Q: An arginine juts from a helix of the target, right among the loops of a nanobody. The target is a Thermococcus protein containing a polymerase beta nucleotidyltransferase domain.

Target: MESREVVRRIKNVIMKEFSKREVNVEEVLLFGSRARGDFREGSDWDVLVVISEDIDRKKYRELWYSVYRHVDVPLDLMIVSKEAFEKYVSSPGFIYYYAAREGVKI

Starting nanobody: EVQLVESGGGLVQPGGSLTLSCAASGFTFSDYDMAWYRQAPGKKRELVAGIDDEGDTFYMDSVKGRFTISRDNAKNSVYLQMNSLRAEDTAVYYCATLEREKTYGLWRITVLWGQGTLVTVSS

Computed backbone of the complex, before any changes:
Amino acid sequence: MESREVVRRIKNVIMKEFSKREVNVEEVLLFGSRARGDFREGSDWDVLVVISEDIDRKKYRELWYSVYRHVDVPLDLMIVSKEAFEKYVSSPGFIYYYAAREGVKI
Amino acid sequence: EVQLVESGGGLVQPGGSLTLSCAASGFTFSDYDMAWYRQAPGKKRELVAGIDDEGDTFYMDSVKGRFTISRDNAKNSVYLQMNSLRAEDTAVYYCATLEREKTYGLWRITVLWGQGTLVTVSS
């Protein structure tokens, strides 16, 4: 399966499953080796989902399981609120810093 | 140090049953989601079943109705009851803890693994 098809499927699953659970998605970023193009076979798909309002632990677990069972690639799913993303995105050493700089909107 | 030690694997005939056990230490077991994964020869490791800190369960479709995951927080243990075993269930089974990170508002899961226990389903 080609990378563009994988990216499209990941985004579609995220948008559908988050919408079903009334979690508003601001942005979906692919970052890491899959975004840079220097990945190896079996590398994770590093995906950051920026949501409008933060969620609790139970909601995160529900979203994680629902996305994972519909995606057949090694997905590292990360979720952050817009407020937290904006607060920390300029700080070197945080994952948000690298996601913002090397990330590709999908 | 987190340690996960699987046991209960072995050779079993098709249609048979096995119970896998996982003893956990080095963390507050009752606060963590637990899971079983498996890896068949030449295949990637796949999630088989999960159980959260409240006891709610999840199963992959091919094992649903045949396998049951459970936990005993007093014994820091998680179990996988496997019934109606088939040849395609042959794999190394891994106990895993699903560690969540809420650092600086980030939700992320990190998977930590045990050493595995071999289940062979053969005549």

How should I read the variants?

A: All structures and binding outcomes here are computational estimates, not measurements. Numbering runs sequentially along each chain, with no antibody scheme, making that arginine R57. Changes are always in the binder, and the residues they contact are the target's.

Q: In CDR2, E54 has no steady contact. What does E54D do?

A: It is predicted to be tolerated, without gain. The aspartate only grazes K58, while binder Y37 and L47 meet Y68 and binder K44 meets D72.

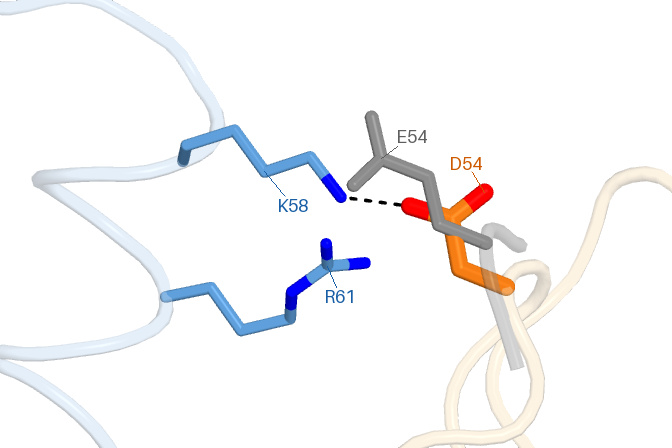
E54D near target K58 and R61, with the old side chain gray, the new one orange and target residues blue. In every panel, a dashed line is a polar contact in that particular model; the text follows the consensus of the predictions, so the two can differ.

Q: D33 in CDR1 forms a salt bridge with R57. What about D33T?

A: The ranking hardly moves. Threonine finds no steady partner, binder W107 loses its hydrogen bond to I55, and binder Y37 and L47 reach Y68. The bridge seems dispensable.

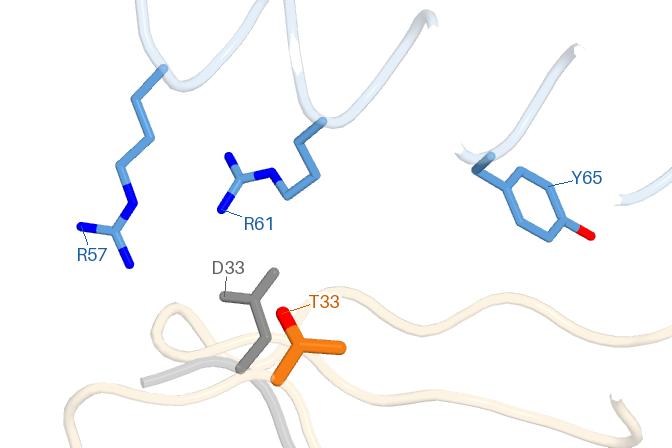
D33T with target R57, R61 and Y65.

Q: In CDR3, R100 lies against R57, while R108 pairs with D76 and touches M78. How does R100K+R108G fare?

A: It ranks worse. The model cannot place this binder reliably. Losing the D76 salt bridge may matter, but neither change is isolated.

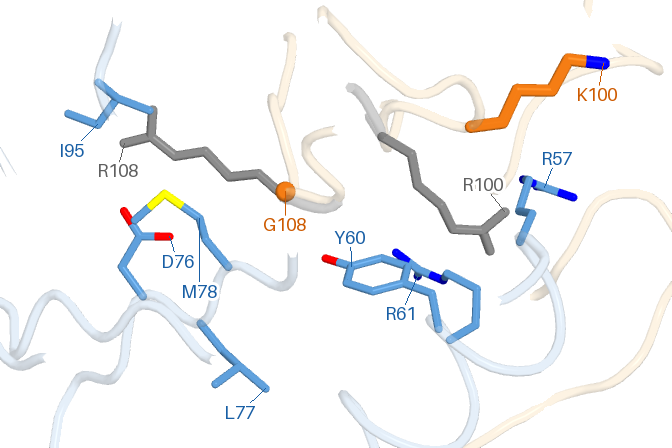
R100K+R108G with target R57, D76 and M78.

Q: W107 in CDR3 nestles among I55, D56, R57, Y60 and I79, hydrogen-bonding to D54 and the backbones of I55 and I79. And W107E?

A: It is predicted to be damaging, and no dependable binding arrangement emerges. A smaller, charged side chain probably cannot fill the ring's place.

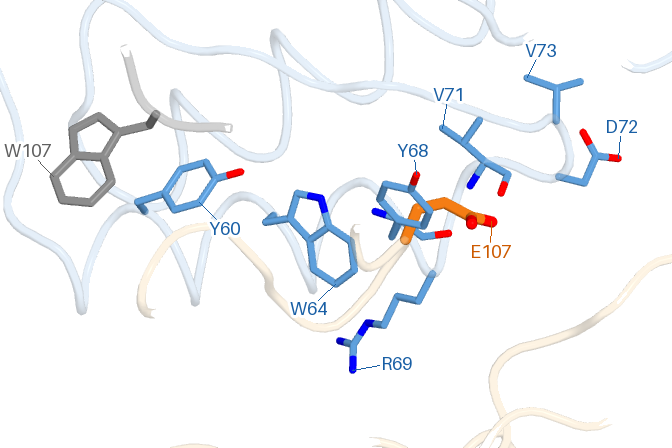
W107E laid onto the earlier design's pose, with target Y60, W64 and Y68.

Q: L98 in CDR3 just brushes Y65. What happens with L98F?

A: Predicted affinity is about level. Phenylalanine makes no lasting contact, and binder W107 loses its bond to target D54.

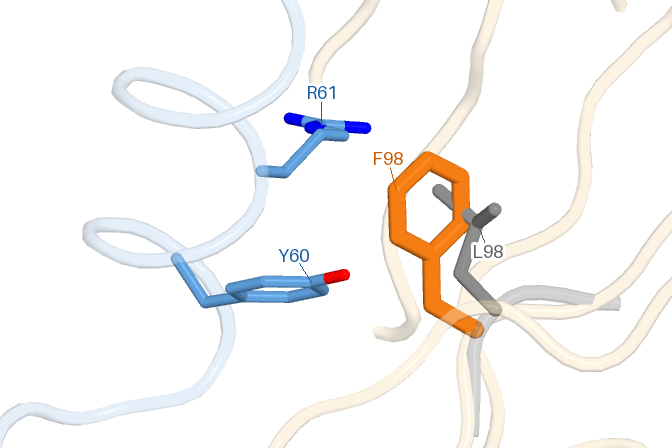
L98F with target Y60 and R61, the old binder laid onto the new pose.

Q: And D56Y, where the CDR2 aspartate grazes R61?

A: The calculation has no clear preference, so the start remains the best design so far. Binder L47 gains contact with Y68, but the new tyrosine finds no steady partner.

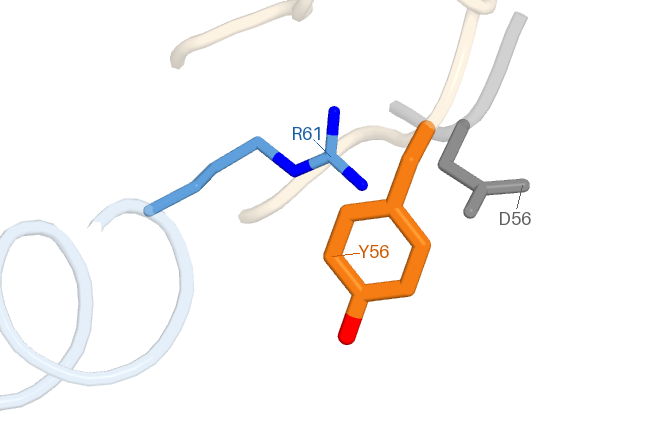
D56Y near target R61.

Q: R100 presses against R57, positive beside positive. What does R100Y do?

A: It ranks far better and is carried forward. Tyrosine lies against R57, Y60 and R61, probably replacing repulsion with broad packing. Binder E54 also pairs with K58 and binder L47 meets Y68, though W107 loses its bond to target D54.

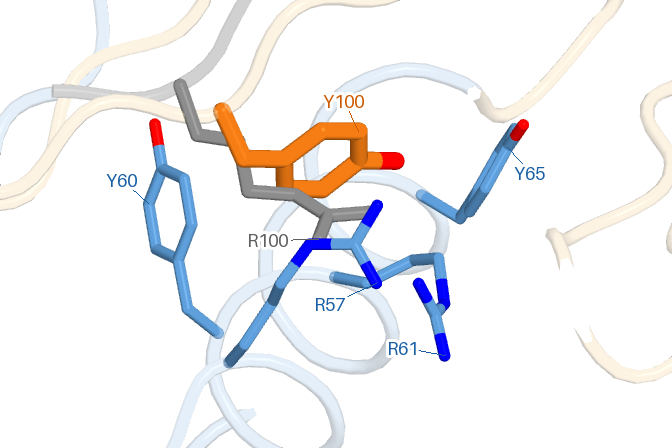
R100Y with target R57, Y60 and R61.

Q: F58 in CDR2 rests on Y65. How about F58R?

A: The calculation favors it, so it stays. Arginine keeps the Y65 contact despite approaching positive R61. A new salt bridge from binder D61 to target R69 may explain the gain.

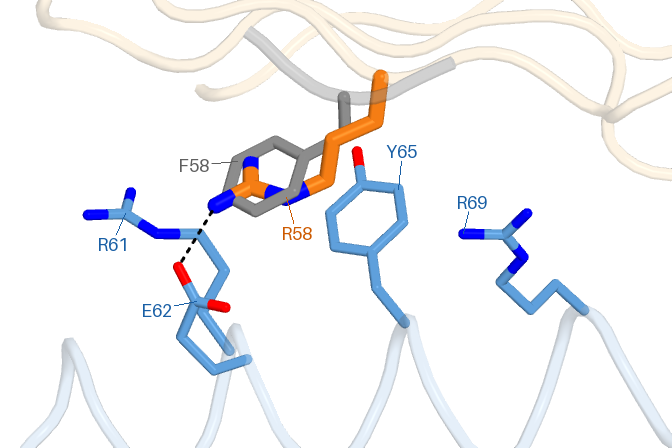
F58R with target R61, Y65 and R69.

Q: D52 in CDR2 touches R61 and forms a salt bridge with it. What of D52F?

A: Predicted affinity is higher, making this the best design so far. The ring covers R61 and Y65, while binder E54 takes over the bridge and binder R58 no longer crowds R61. Framework K44 and L47 reach P74 and W64, respectively. Wider packing with charge pairing preserved plausibly helps.

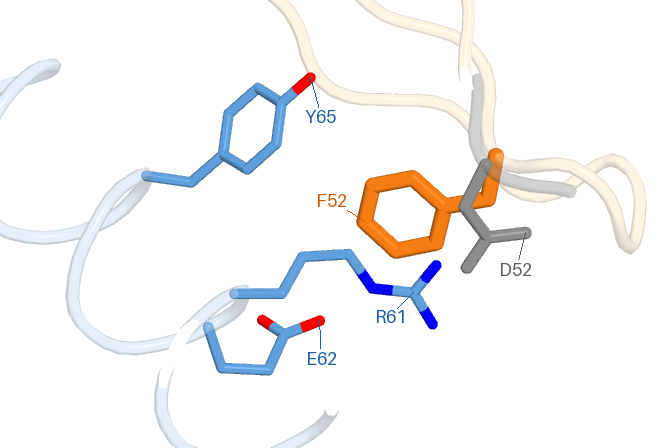
D52F with target R61 and Y65.

Q: I109 in CDR3 touches W64, and its backbone hydrogen-bonds to Y60. What does I109P do?

A: This variant is less likely to bind, by the model. Proline still touches W64, as binder Y100 now does, but the Y60 bond disappears, probably because proline has no backbone NH.

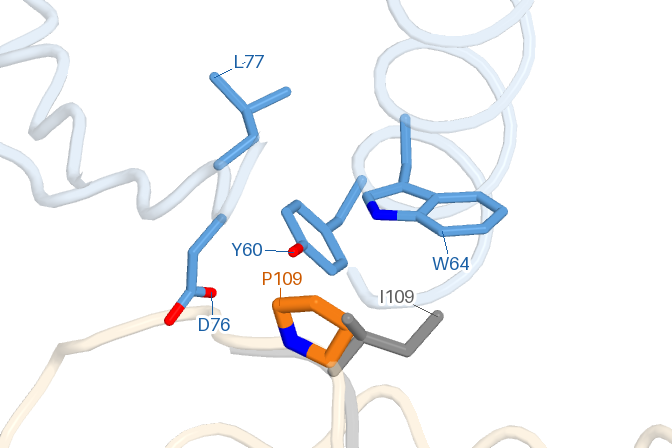
I109P with target Y60 and W64.

Q: Y104 in CDR3 leans on Y88 and F94, with a backbone bond to Y96, and W107 sits between I55, Y60 and I79. What about Y104L+W107Y?

A: The pair is disfavored by the calculation. Leucine keeps the old contacts. Y107 adds a hydrogen bond to R57's backbone but stops packing against I79, and the framework contacts with P74 and W64 go. The smaller ring may be responsible, though it is not isolated.

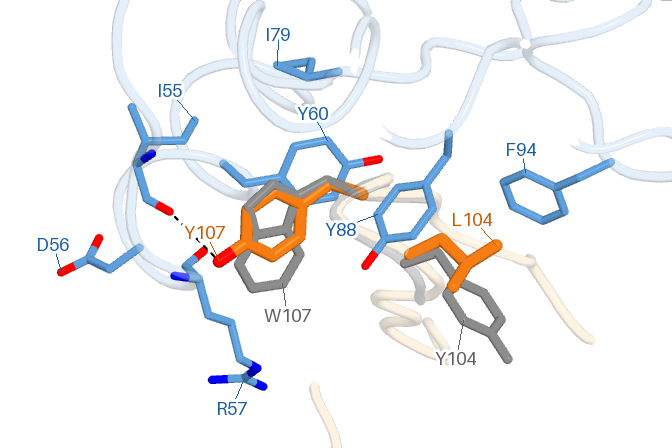
Y104L+W107Y with target Y60, I79, Y88 and F94.

Q: With Y104 on Y88 and F94, and I109 on W64, how does Y104R+I109L compare?

A: It is predicted to be advantageous, and both changes are kept. Their own partners stay the same, but binder L47 hydrogen-bonds through its backbone to Y68, binder M60 touches Y68, and binder T103 meets F94. A subtle reseating may explain it, with neither change separately credited.

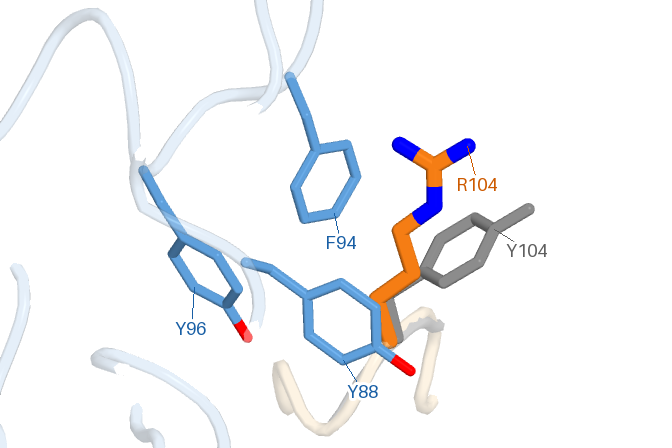
Y104R with target Y88, F94 and Y96.

Q: W107 still contacts I55, D56, R57, Y60 and I79. And W107H?

A: Predicted affinity is lower. Histidine keeps the bonds to the target backbone and adds one to D54, but no longer covers D56 or R57. Elsewhere, contacts with R57 and Y60 appear while others with Y68 and R61 vanish. Hydrogen bonding apparently cannot replace the larger ring.

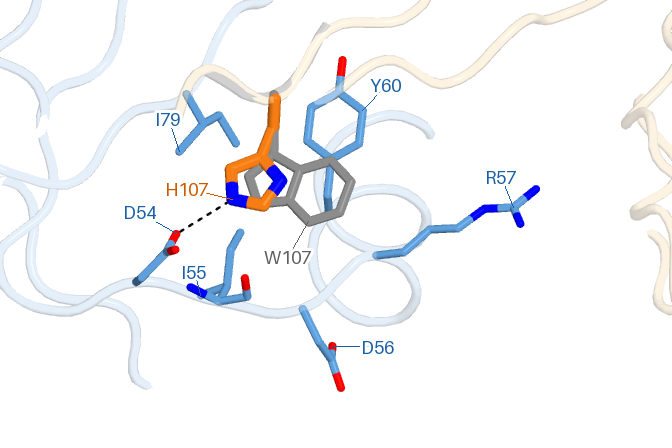
W107H with target D54, I55, R57, Y60 and I79.

Q: R104 lies along Y88 and F94. What does R104M do?

A: It ranks about equally and is not adopted. Methionine keeps that packing and the backbone bond to Y96, suggesting that the charge is unnecessary.

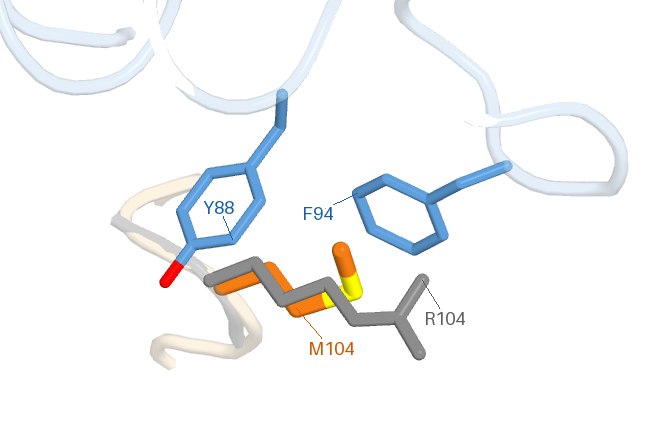
R104M with target Y88 and F94.

Q: E54 pairs with R61, and R104 has those aromatic neighbours. What about E54K+R104L?

A: The model treats it as neutral, so neither is kept. Lysine has no steady partner, while leucine preserves the contacts at 104. This salt bridge also looks expendable.

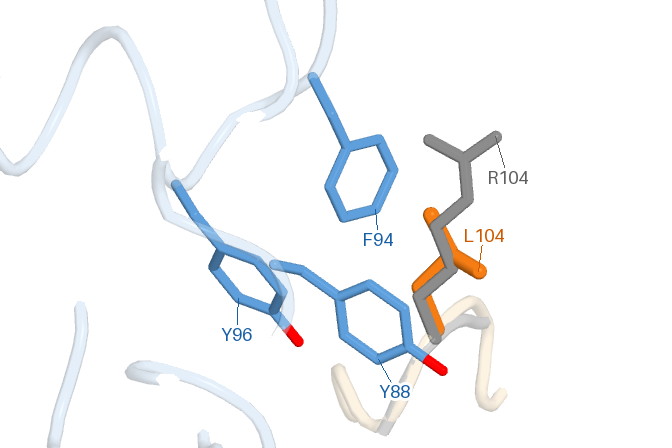
R104L with target Y88, F94 and Y96.

Q: L106 in CDR3 sits against M78, F94 and Y96. How does L106S fare?

A: It is predicted to be damaging. Serine keeps the Y96 contact and backbone bond and touches V80, but leaves M78 and F94, while binder W107 stops packing against I79. This greasy patch probably needs a larger, nonpolar side chain.

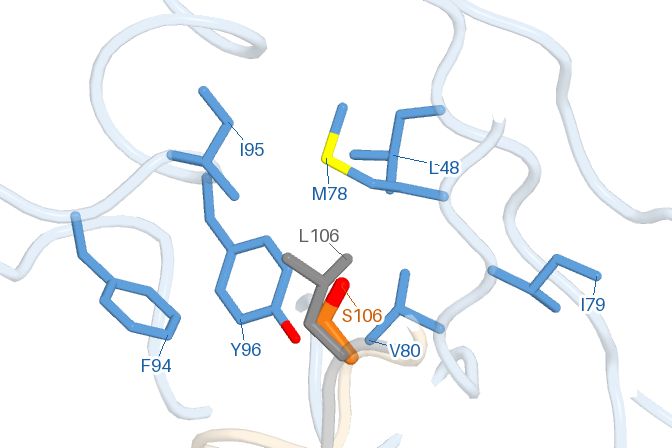
L106S with target M78, V80, F94 and Y96.

Q: D53 in CDR2 pairs with R61, and G105 in CDR3 skims I79, V80, A84 and Y96. What does D53N+G105F do?

A: Predicted affinity barely shifts. Phenylalanine settles on A84, Y88 and F94, while asparagine only brushes R57 and R61. Binder T103 loses F94, binder R104 loses Y88, and binder Y100 rearranges its helix contacts. Gains and losses may cancel.

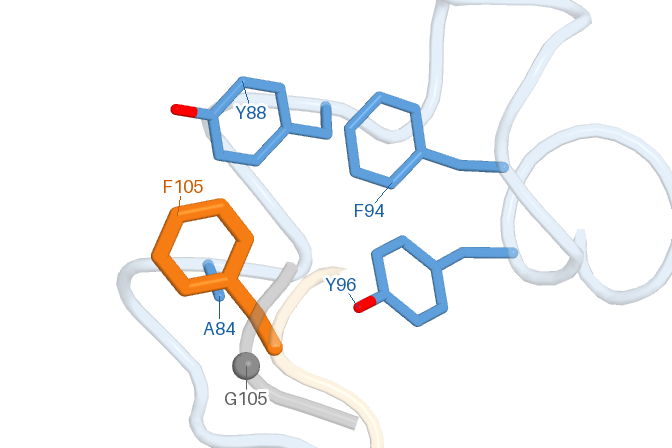
G105F with target A84, Y88 and F94.

Q: Which design is best overall?

A: The one carrying D52F+F58R+R100Y+Y104R+I109L, which ranks far better than the start and has a confidently predicted interface.

Its sequence: EVQLVESGGGLVQPGGSLTLSCAASGFTFSDYDMAWYRQAPGKKRELVAGIFDEGDTRYMDSVKGRFTISRDNAKNSVYLQMNSLRAEDTAVYYCATLEYEKTRGLWRLTVLWGQGTLVTVSS

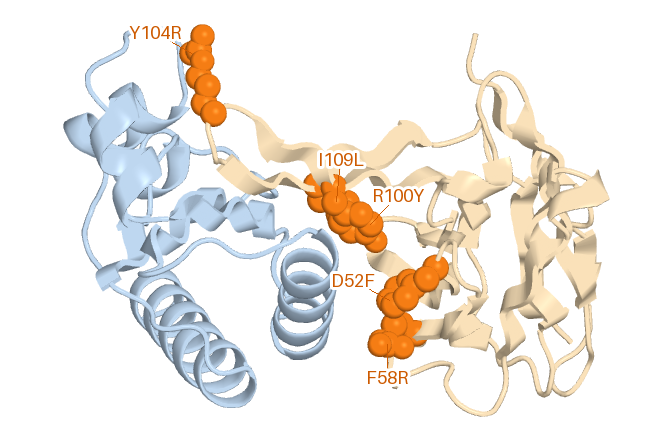
The final complex, with the target pale blue, the binder pale orange and side chains differing from the start as orange spheres.

Q: What does this target want from a binder?

A: The predictions favor aromatic side chains at binder positions 100 and 52, against the target helix bearing R57, Y60, R61 and Y65, with arginine at binder 58. In CDR3 they favor tryptophan at 107, a nonpolar residue like leucine at 106, and leucine or isoleucine at 109, touching W64 with its backbone bonded to Y60. Position 104 accepts arginine, methionine or leucine against Y88 and F94.

The salt bridges from binder 33, 53 and 54 each appear optional. The calculations argue against arginine at 100, smaller residues at 107, serine at 106, proline at 109 and the combination R100K+R108G.